The target is the aklanonic acid methyl ester cyclase DnrD from Legionellaceae.

Target sequence: MTNAIEKTVRRVFDEMWNQQNAALADELFSPKTSIHFSYDQAANLQDFKEALLQWYRAFPDLTHSIDDLFVSGDKVVTRWHGHGTHRNEFSGIPATGISVFYSGITIFRLDHNQQIAEAWVYSDLNDMITKMQQSQK

Starting binder sequence: SEEERKKRRKLKKKIRKLLKEIAKLLKKKGKKSKGAALIINVSMMLQNVNNIKQLEKIIKVLEKILRRLEDSDGDDDEAIVSRALADIARVLSQ

Co-folded model of the target and the binder:
Amino acid sequence: MTNAIEKTVRRVFDEMWNQQNAALADELFSPKTSIHFSYDQAANLQDFKEALLQWYRAFPDLTHSIDDLFVSGDKVVTRWHGHGTHRNEFSGIPATGISVFYSGITIFRLDHNQQIAEAWVYSDLNDMITKMQQSQK
Amino acid sequence: SEEERKKRRKLKKKIRKLLKEIAKLLKKKGKKSKGAALIINVSMMLQNVNNIKQLEKIIKVLEKILRRLEDSDGDDDEAIVSRALADIARVLSQ
């Protein structure tokens, strides 16, 4: 087990997300990183940084916490949750002001430079979106 | 049932194909488009959707967005994708 790859992954949550620092992604991720989502969609680093800015604007107090972290070889697996307040438009839904919560699992593969070369994201965002949509009245 | 599982797999395969086509089209337009970043949100919103009627409605939304993007010169692509996100969110809340 190496502390270096665990440190990189903890900084993704503690700094990039929790301090709303999209520019830090250039340090933590390989320039050729590929971040995988459902339906075979993948983000490159630039698209991912632009998505971060959309998230920060919509949920300016969004905080992620790691609930479990496991290291195996060059992979780090996290179970995490996030919470915040819906303050601006997100995914076509105008600001609702409600508290939001979601959770997920992300698998990170680190390279020899201790940067994230690949990640696989799984979450229950659909449930959060459903609550936001239903709160509109 | 086994028939419902087979239908669900077919619908999800169609969604995967539509998202691939939409993503390719947005990249081909050569923009630093927030449309490409917004497709990430679409894929995350669709994770764990298994209701067949919802999947069928999502397919119709994706087919409409693809047609609109094909007809667009690029200036309104962000608005087209944002409207599709709103439509998907409405389907999910049903």

All structures and changes in binding described here are predictions, not measurements.

The predicted effect of R16Y+R90K+L92V on binding is negative. In binder helix 1, Arg16 forms a salt bridge with the target's Asp40, which uncharged tyrosine cannot replace. The helix also leaves the target's Tyr39, and in helix 4, Val92 lacks leucine's backbone hydrogen bond to target Thr130. Either region could be responsible.

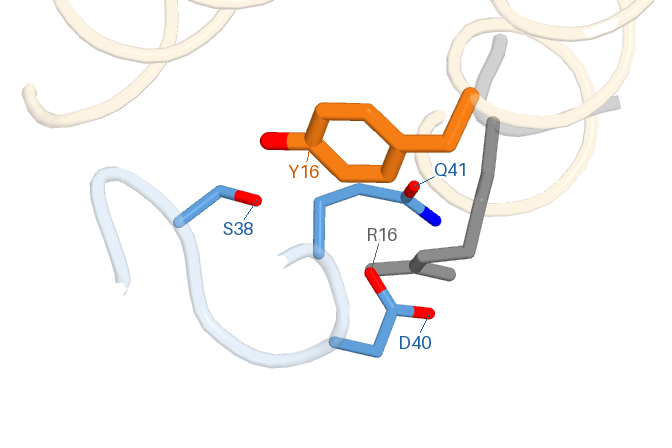
R16Y near target Ser38, Asp40 and Gln41, with the old binder laid onto the new pose (old side chain gray, new orange, target blue). The close-ups each come from a single predicted structure, whose polar contacts are dashed; the text follows the consensus of the predictions, so the two can differ.

Introduced into the starting binder, K32T+A86G+S93A is a predicted improvement for binding and becomes the baseline. In helix 4, Ala93 preserves serine's contacts with target Gln133 and Gln134, so the hydroxyl appears dispensable, while Gly86 only grazes the target. Thr32 makes no lasting contact, but its helix 2 neighbors Ser33 and Lys34 now reach target Glu50, and Ser33 hydrogen-bonds to target Asp47. No single swap can be credited.

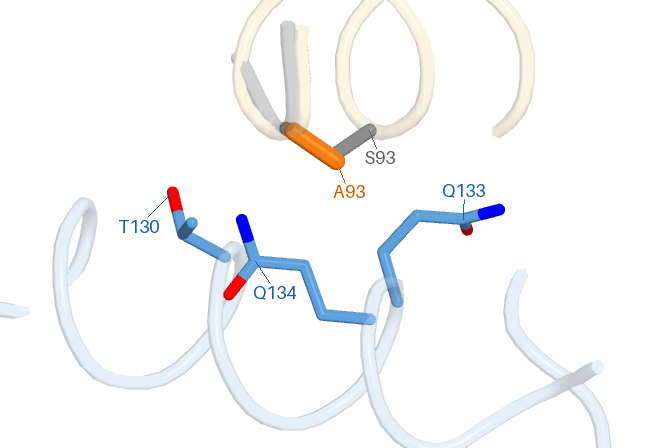
S93A beside target Thr130, Gln133 and Gln134.

With M44L+Q47L+A89H, the binder is expected to bind far less avidly. No reliable complex emerges, so only the old contacts offer clues. Binder Met44 lies against the target's hydrophobic Phe37 and Leu125, where branched leucine may fit poorly. Leucine also lacks the amide with which binder Gln47 hydrogen-bonds to the target's Ser123 backbone, and His89 adds bulk beside target Ile93.

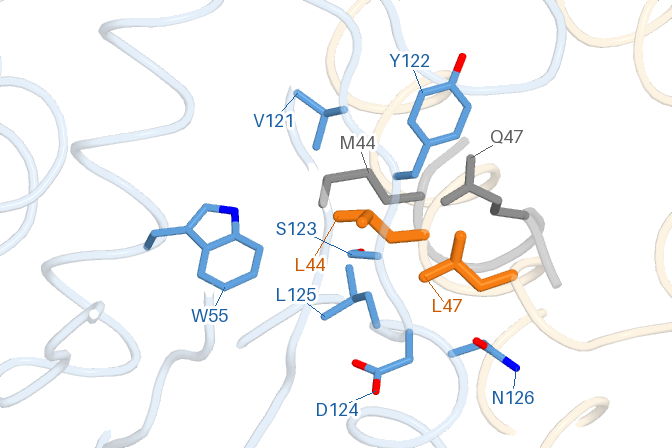
M44L and Q47L laid onto the earlier pose, near target Trp55 and Val121 through Asn126.

In the L19Q+S33K+M45L candidate, modelled recognition of the target is much poorer than in the baseline. Polar Gln19 gives up leucine's contact with the target's Tyr39 ring, as do its helix 1 neighbors. Lys33 loses the hydrogen bond to target Asp47, and Leu45 keeps target Ile129 but trades Ser91 for Leu125. The release of helix 1 is a plausible cause.

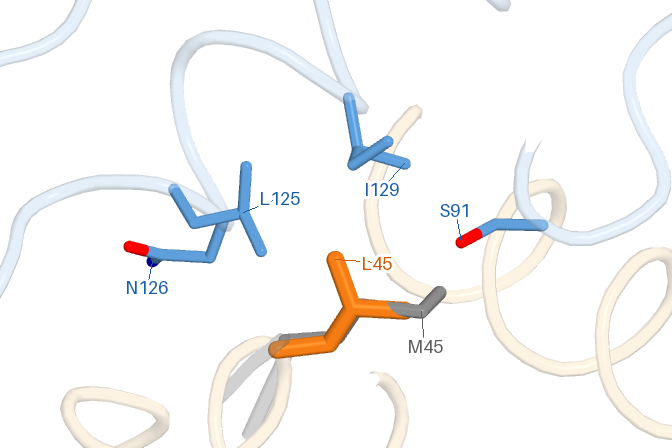
M45L among target Ser91, Leu125, Asn126 and Ile129.

A36G+L46I+A93L pushes predicted binding sharply downward. Ile46 loses leucine's contact with target Tyr39, and binder Ile15, Arg16 and Leu19 leave that ring too. Gly36 scarcely reaches target Asp47. The larger Leu93 adds contact with target Thr130 but drops the backbone hydrogen bond to Gln134, suggesting that bulk displaces the binder's tip.

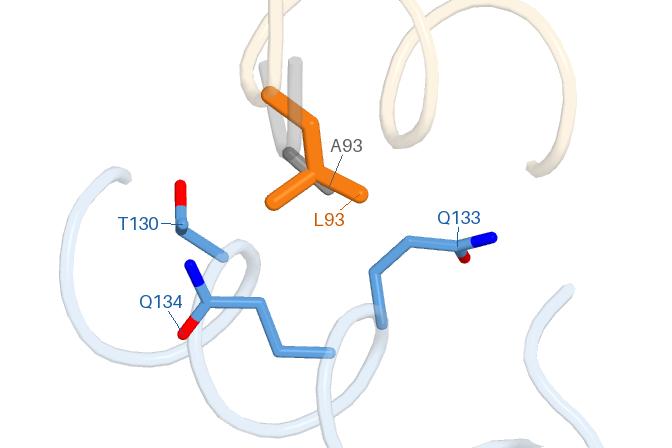
A93L beside target Thr130, Gln133 and Gln134.

K34P+R90A+L92K is predicted to be strongly affinity-reducing, and yields no dependable pose. Proline may disrupt helix 2 where Lys34 meets target Glu50, and Lys92 puts a charge where leucine rests against target Asn126. Binder Arg90 only brushes target Gln133 in the baseline, making its replacement a less obvious suspect.

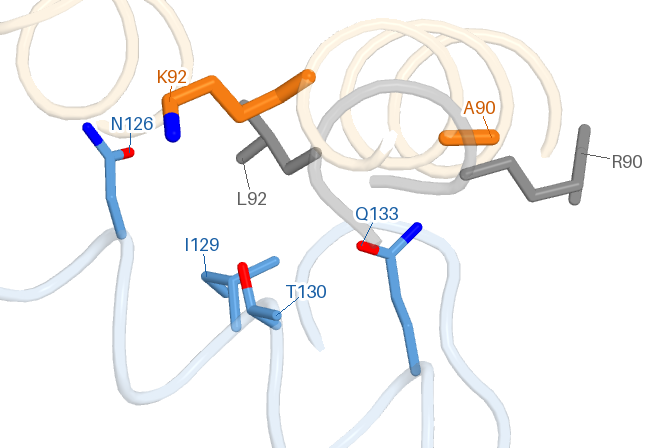
L92K and R90A near target Asn126, Ile129, Thr130 and Gln133.

The computed effect of I40F+Q47E+L85F on binding is strongly negative, again without a trustworthy complex. Aromatic rings may crowd the sites where binder Ile40 meets target Phe37 and Ala43, and binder Leu85 meets target Ser91. Glu47 matches glutamine's shape but cannot donate a side-chain hydrogen bond to the target backbone.

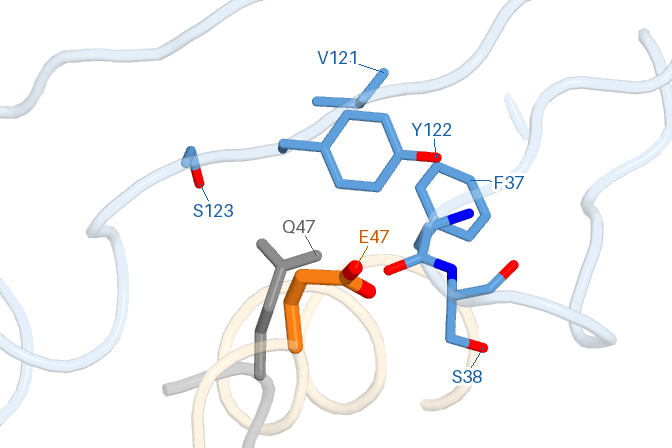
Q47E near target Phe37, Ser38, Val121, Tyr122 and Ser123.

Introduced into the baseline, L19N+N48Q+G86N is a large predicted setback for binding. Asn86 gains hydrogen bonds to target Ser91, Gly92 and Gln133. However, the longer Gln48 loses asparagine's bonds to target Ser123 and Asn126, and with polar Asn19, helix 1 again leaves target Tyr39. The new bonds apparently cannot offset these losses.

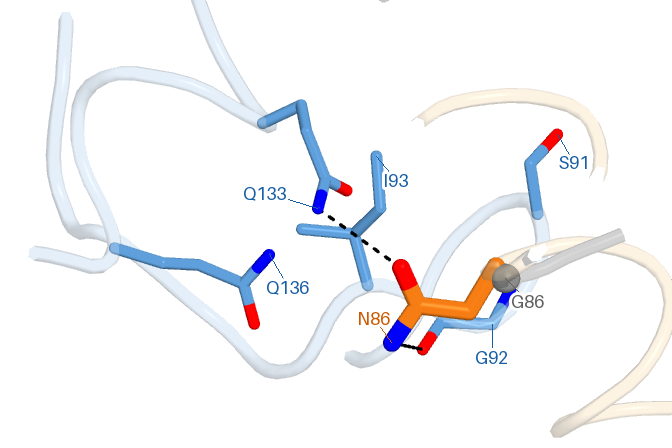
G86N near target Ser91, Gly92, Ile93, Gln133 and Gln136.

With I15M+K34Q+L55I, the binder is predicted to bind much less avidly. None of the new side chains holds a steady contact. Neutral Gln34 abandons the target's acidic Glu50, while Met15 and the helix 3 residue Ile55 lose target Tyr39. Binder Lys12 and Leu19 also leave the ring, suggesting a wider shift of helix 1.

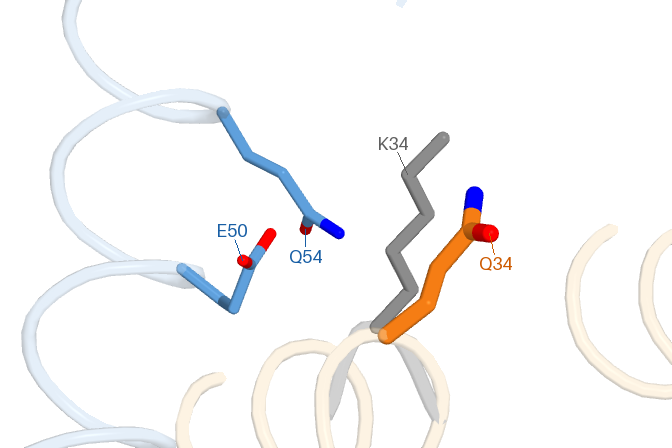
K34Q near target Glu50 and Gln54.

In the A23K+A36G+L85M candidate, predicted recognition is improved, and it becomes the baseline. The long Lys23 reaches from helix 1 to hydrogen-bond with the target's Ala42 backbone, while binder Lys20 takes over from Arg16 in the salt bridge to target Asp40. Met85 retains contact with target Ser91. Gly36 has little contact itself, but binder Ile40 now also meets target Asp47 and Ala51. A36G appeared in an unfavorable candidate too, so its own contribution is unclear.

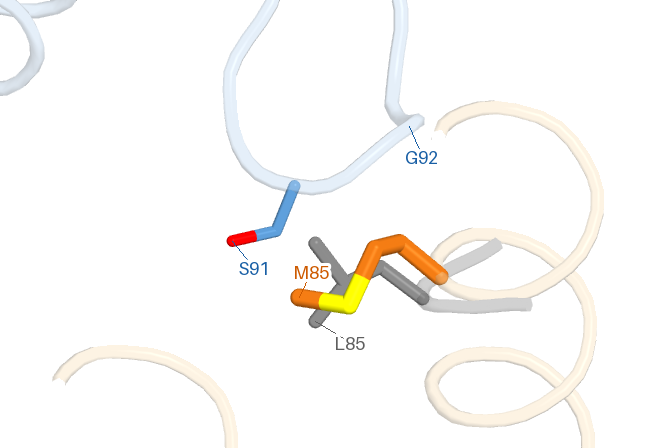
L85M beside target Ser91 and Gly92.

K12Y+K20E+G36A drives computed binding steeply downward. Tyr12 keeps contact with target Tyr39, and Ala36 regains target Asp47. Glu20, however, breaks the salt bridge to target Asp40 and may repel that acid. Binder Leu19 also loses target Tyr39, and Lys23 its backbone partner.

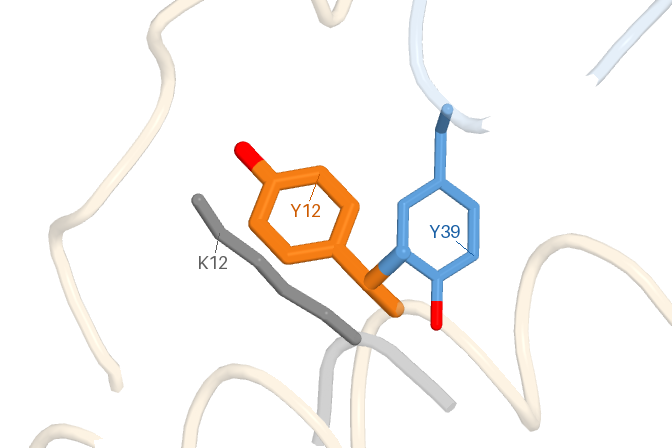
K12Y beside target Tyr39.

R16L+K23Q+A93I is expected to reduce affinity greatly. Leu16 moves from target Tyr39 and Asp40 to Gln41, and Gln23 bonds to target Asp47 instead of the Ala42 backbone. Ile93, like leucine before it, loses the bond to target Gln134. New salt bridges from binder Lys27 and Lys34 do not appear to compensate.

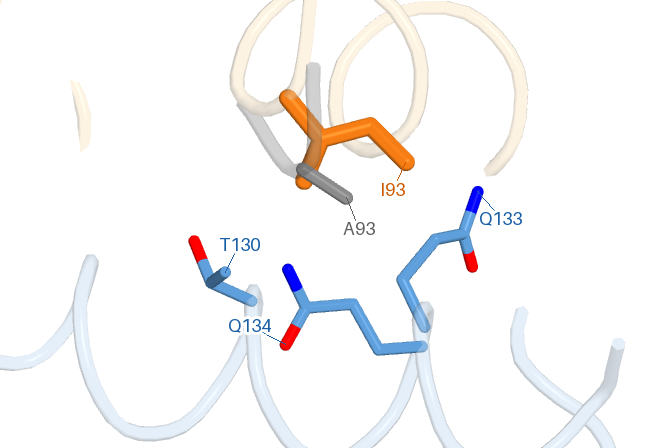
A93I beside target Thr130, Gln133 and Gln134.

The modelled effect of L19E+I40L+M45I on binding is negative. Glu19 hydrogen-bonds to target Gln41 but, like the other polar replacements here, forfeits Tyr39. In helix 2, Leu40 and Ile45 keep much of the hydrophobic contact, adding target Phe48 and Leu125 respectively. Binder Ser43 loses its hydrogen bonds to target Ser38, which may also matter.

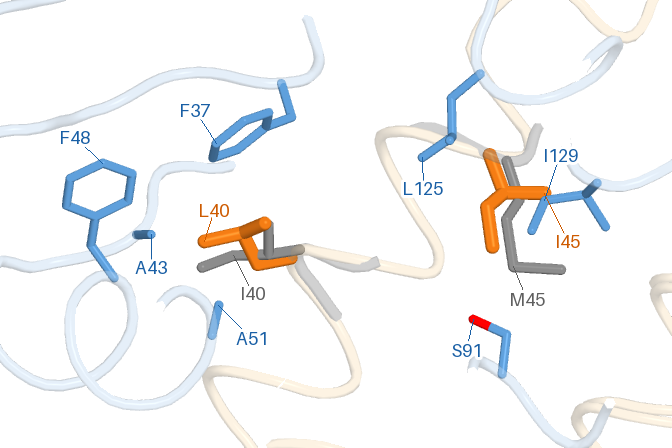
I40L and M45I among target Phe37, Ala43, Phe48, Ala51, Ser91, Leu125 and Ile129.

Introduced into the baseline, R16I+M44Q+N48Q is a major predicted setback. Gln44 hydrogen-bonds to target Ser123, but loses Trp55 and places a polar amide against hydrophobic Phe37 and Leu125. Gln48 gains a bond to the target's Asn126 backbone. Ile16, like the other replacements for arginine, accompanies the departure of helix 1 from target Tyr39.

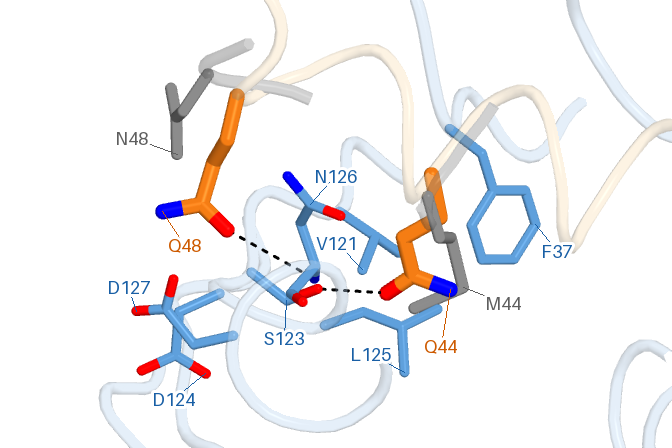
M44Q and N48Q near target Phe37, Val121 and Ser123 through Asp127.

With K23N+Q47V+A89S, the binder is expected to bind far less avidly. Asn23 seems too short to reach the target's Ala42 backbone. Val47 makes a backbone hydrogen bond to target Asn126 but gives up glutamine's contacts with Ser38, Tyr122 and Ser123. Ser89 bonds to the target's Ser91 backbone, while binder Met44 loses target Trp55.

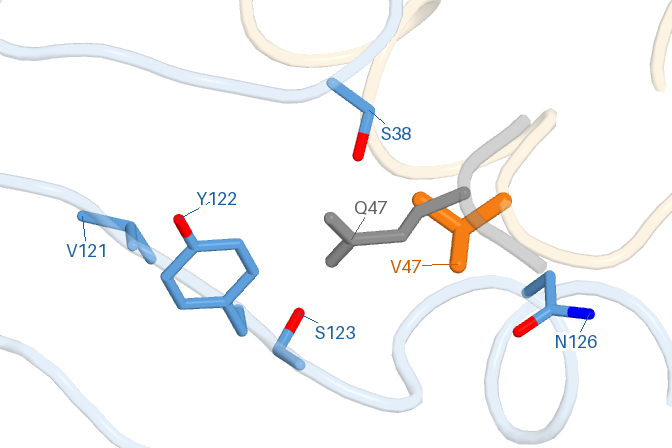
Q47V near target Ser38, Val121, Tyr122, Ser123 and Asn126.

In the I15M+L46V+S82Y candidate, predicted recognition is poorer than in the baseline. Met15 and Val46 both still touch target Tyr39, and the large Tyr82 only skims the target. These contacts explain little, although the loss of the salt bridge between binder Lys20 and target Asp40 may contribute.

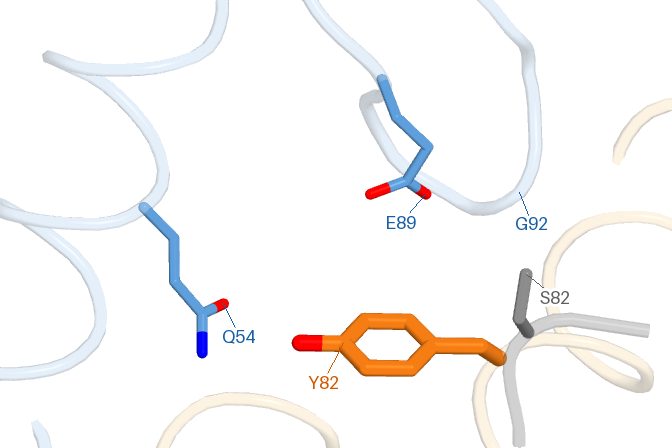
S82Y near target Gln54, Glu89 and Gly92.

The best design combines K32T+A86G+S93A with A23K+A36G+L85M. It has a confidently modelled interface and is predicted to bind far better than the starting binder.

Its sequence is: SEEERKKRRKLKKKIRKLLKEIKKLLKKKGKTSKGGALIINVSMMLQNVNNIKQLEKIIKVLEKILRRLEDSDGDDDEAIVSRAMGDIARVLAQ

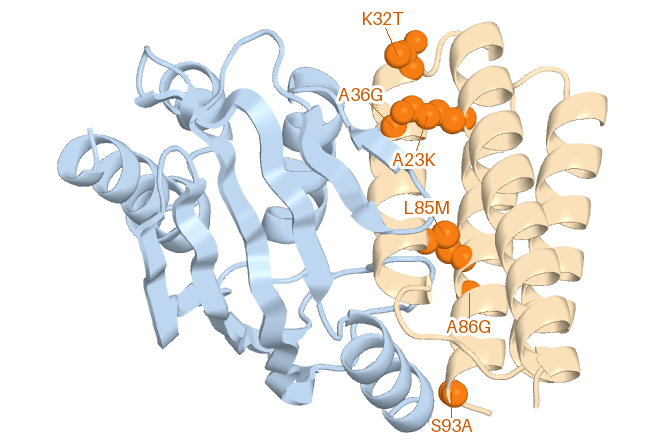
The final complex, with the target pale blue, the binder pale orange and side chains that differ from the start as orange spheres.

Because every candidate combines swaps, preferences at single positions remain inferences. The predictions favor a binder that surrounds the target's Tyr39 with Lys12, Ile15, Arg16, Leu19 and Leu46, as most weaker candidates lose some of this contact. They also favor long, basic side chains on helix 1, with Lys20 facing target Asp40 and Lys23 reaching the target's Ala42 backbone.

In helix 2, they favor hydrophobic Ile40, Met44 and Met45 against the target's Phe37, Trp55, Leu125 and Ile129, with binder Asn41 hydrogen-bonding to target Gln54 and Trp55, and binder Ser43 to target Ser38. In the following loop, Gln47 supplies an amide for the target's Ser123 backbone. Helix 4 appears best served by nonpolar Met85 and Leu92 and small Ala89 and Ala93, along the target's Ser91 to Ile93 loop and Ile129 to Gln134 helix.

The predictions argue against polar residues at binder positions 19 and 44, an acid at 20, bulk at 93, and replacing Arg16 or Gln47. New hydrogen bonds at the expense of established packing are not favored.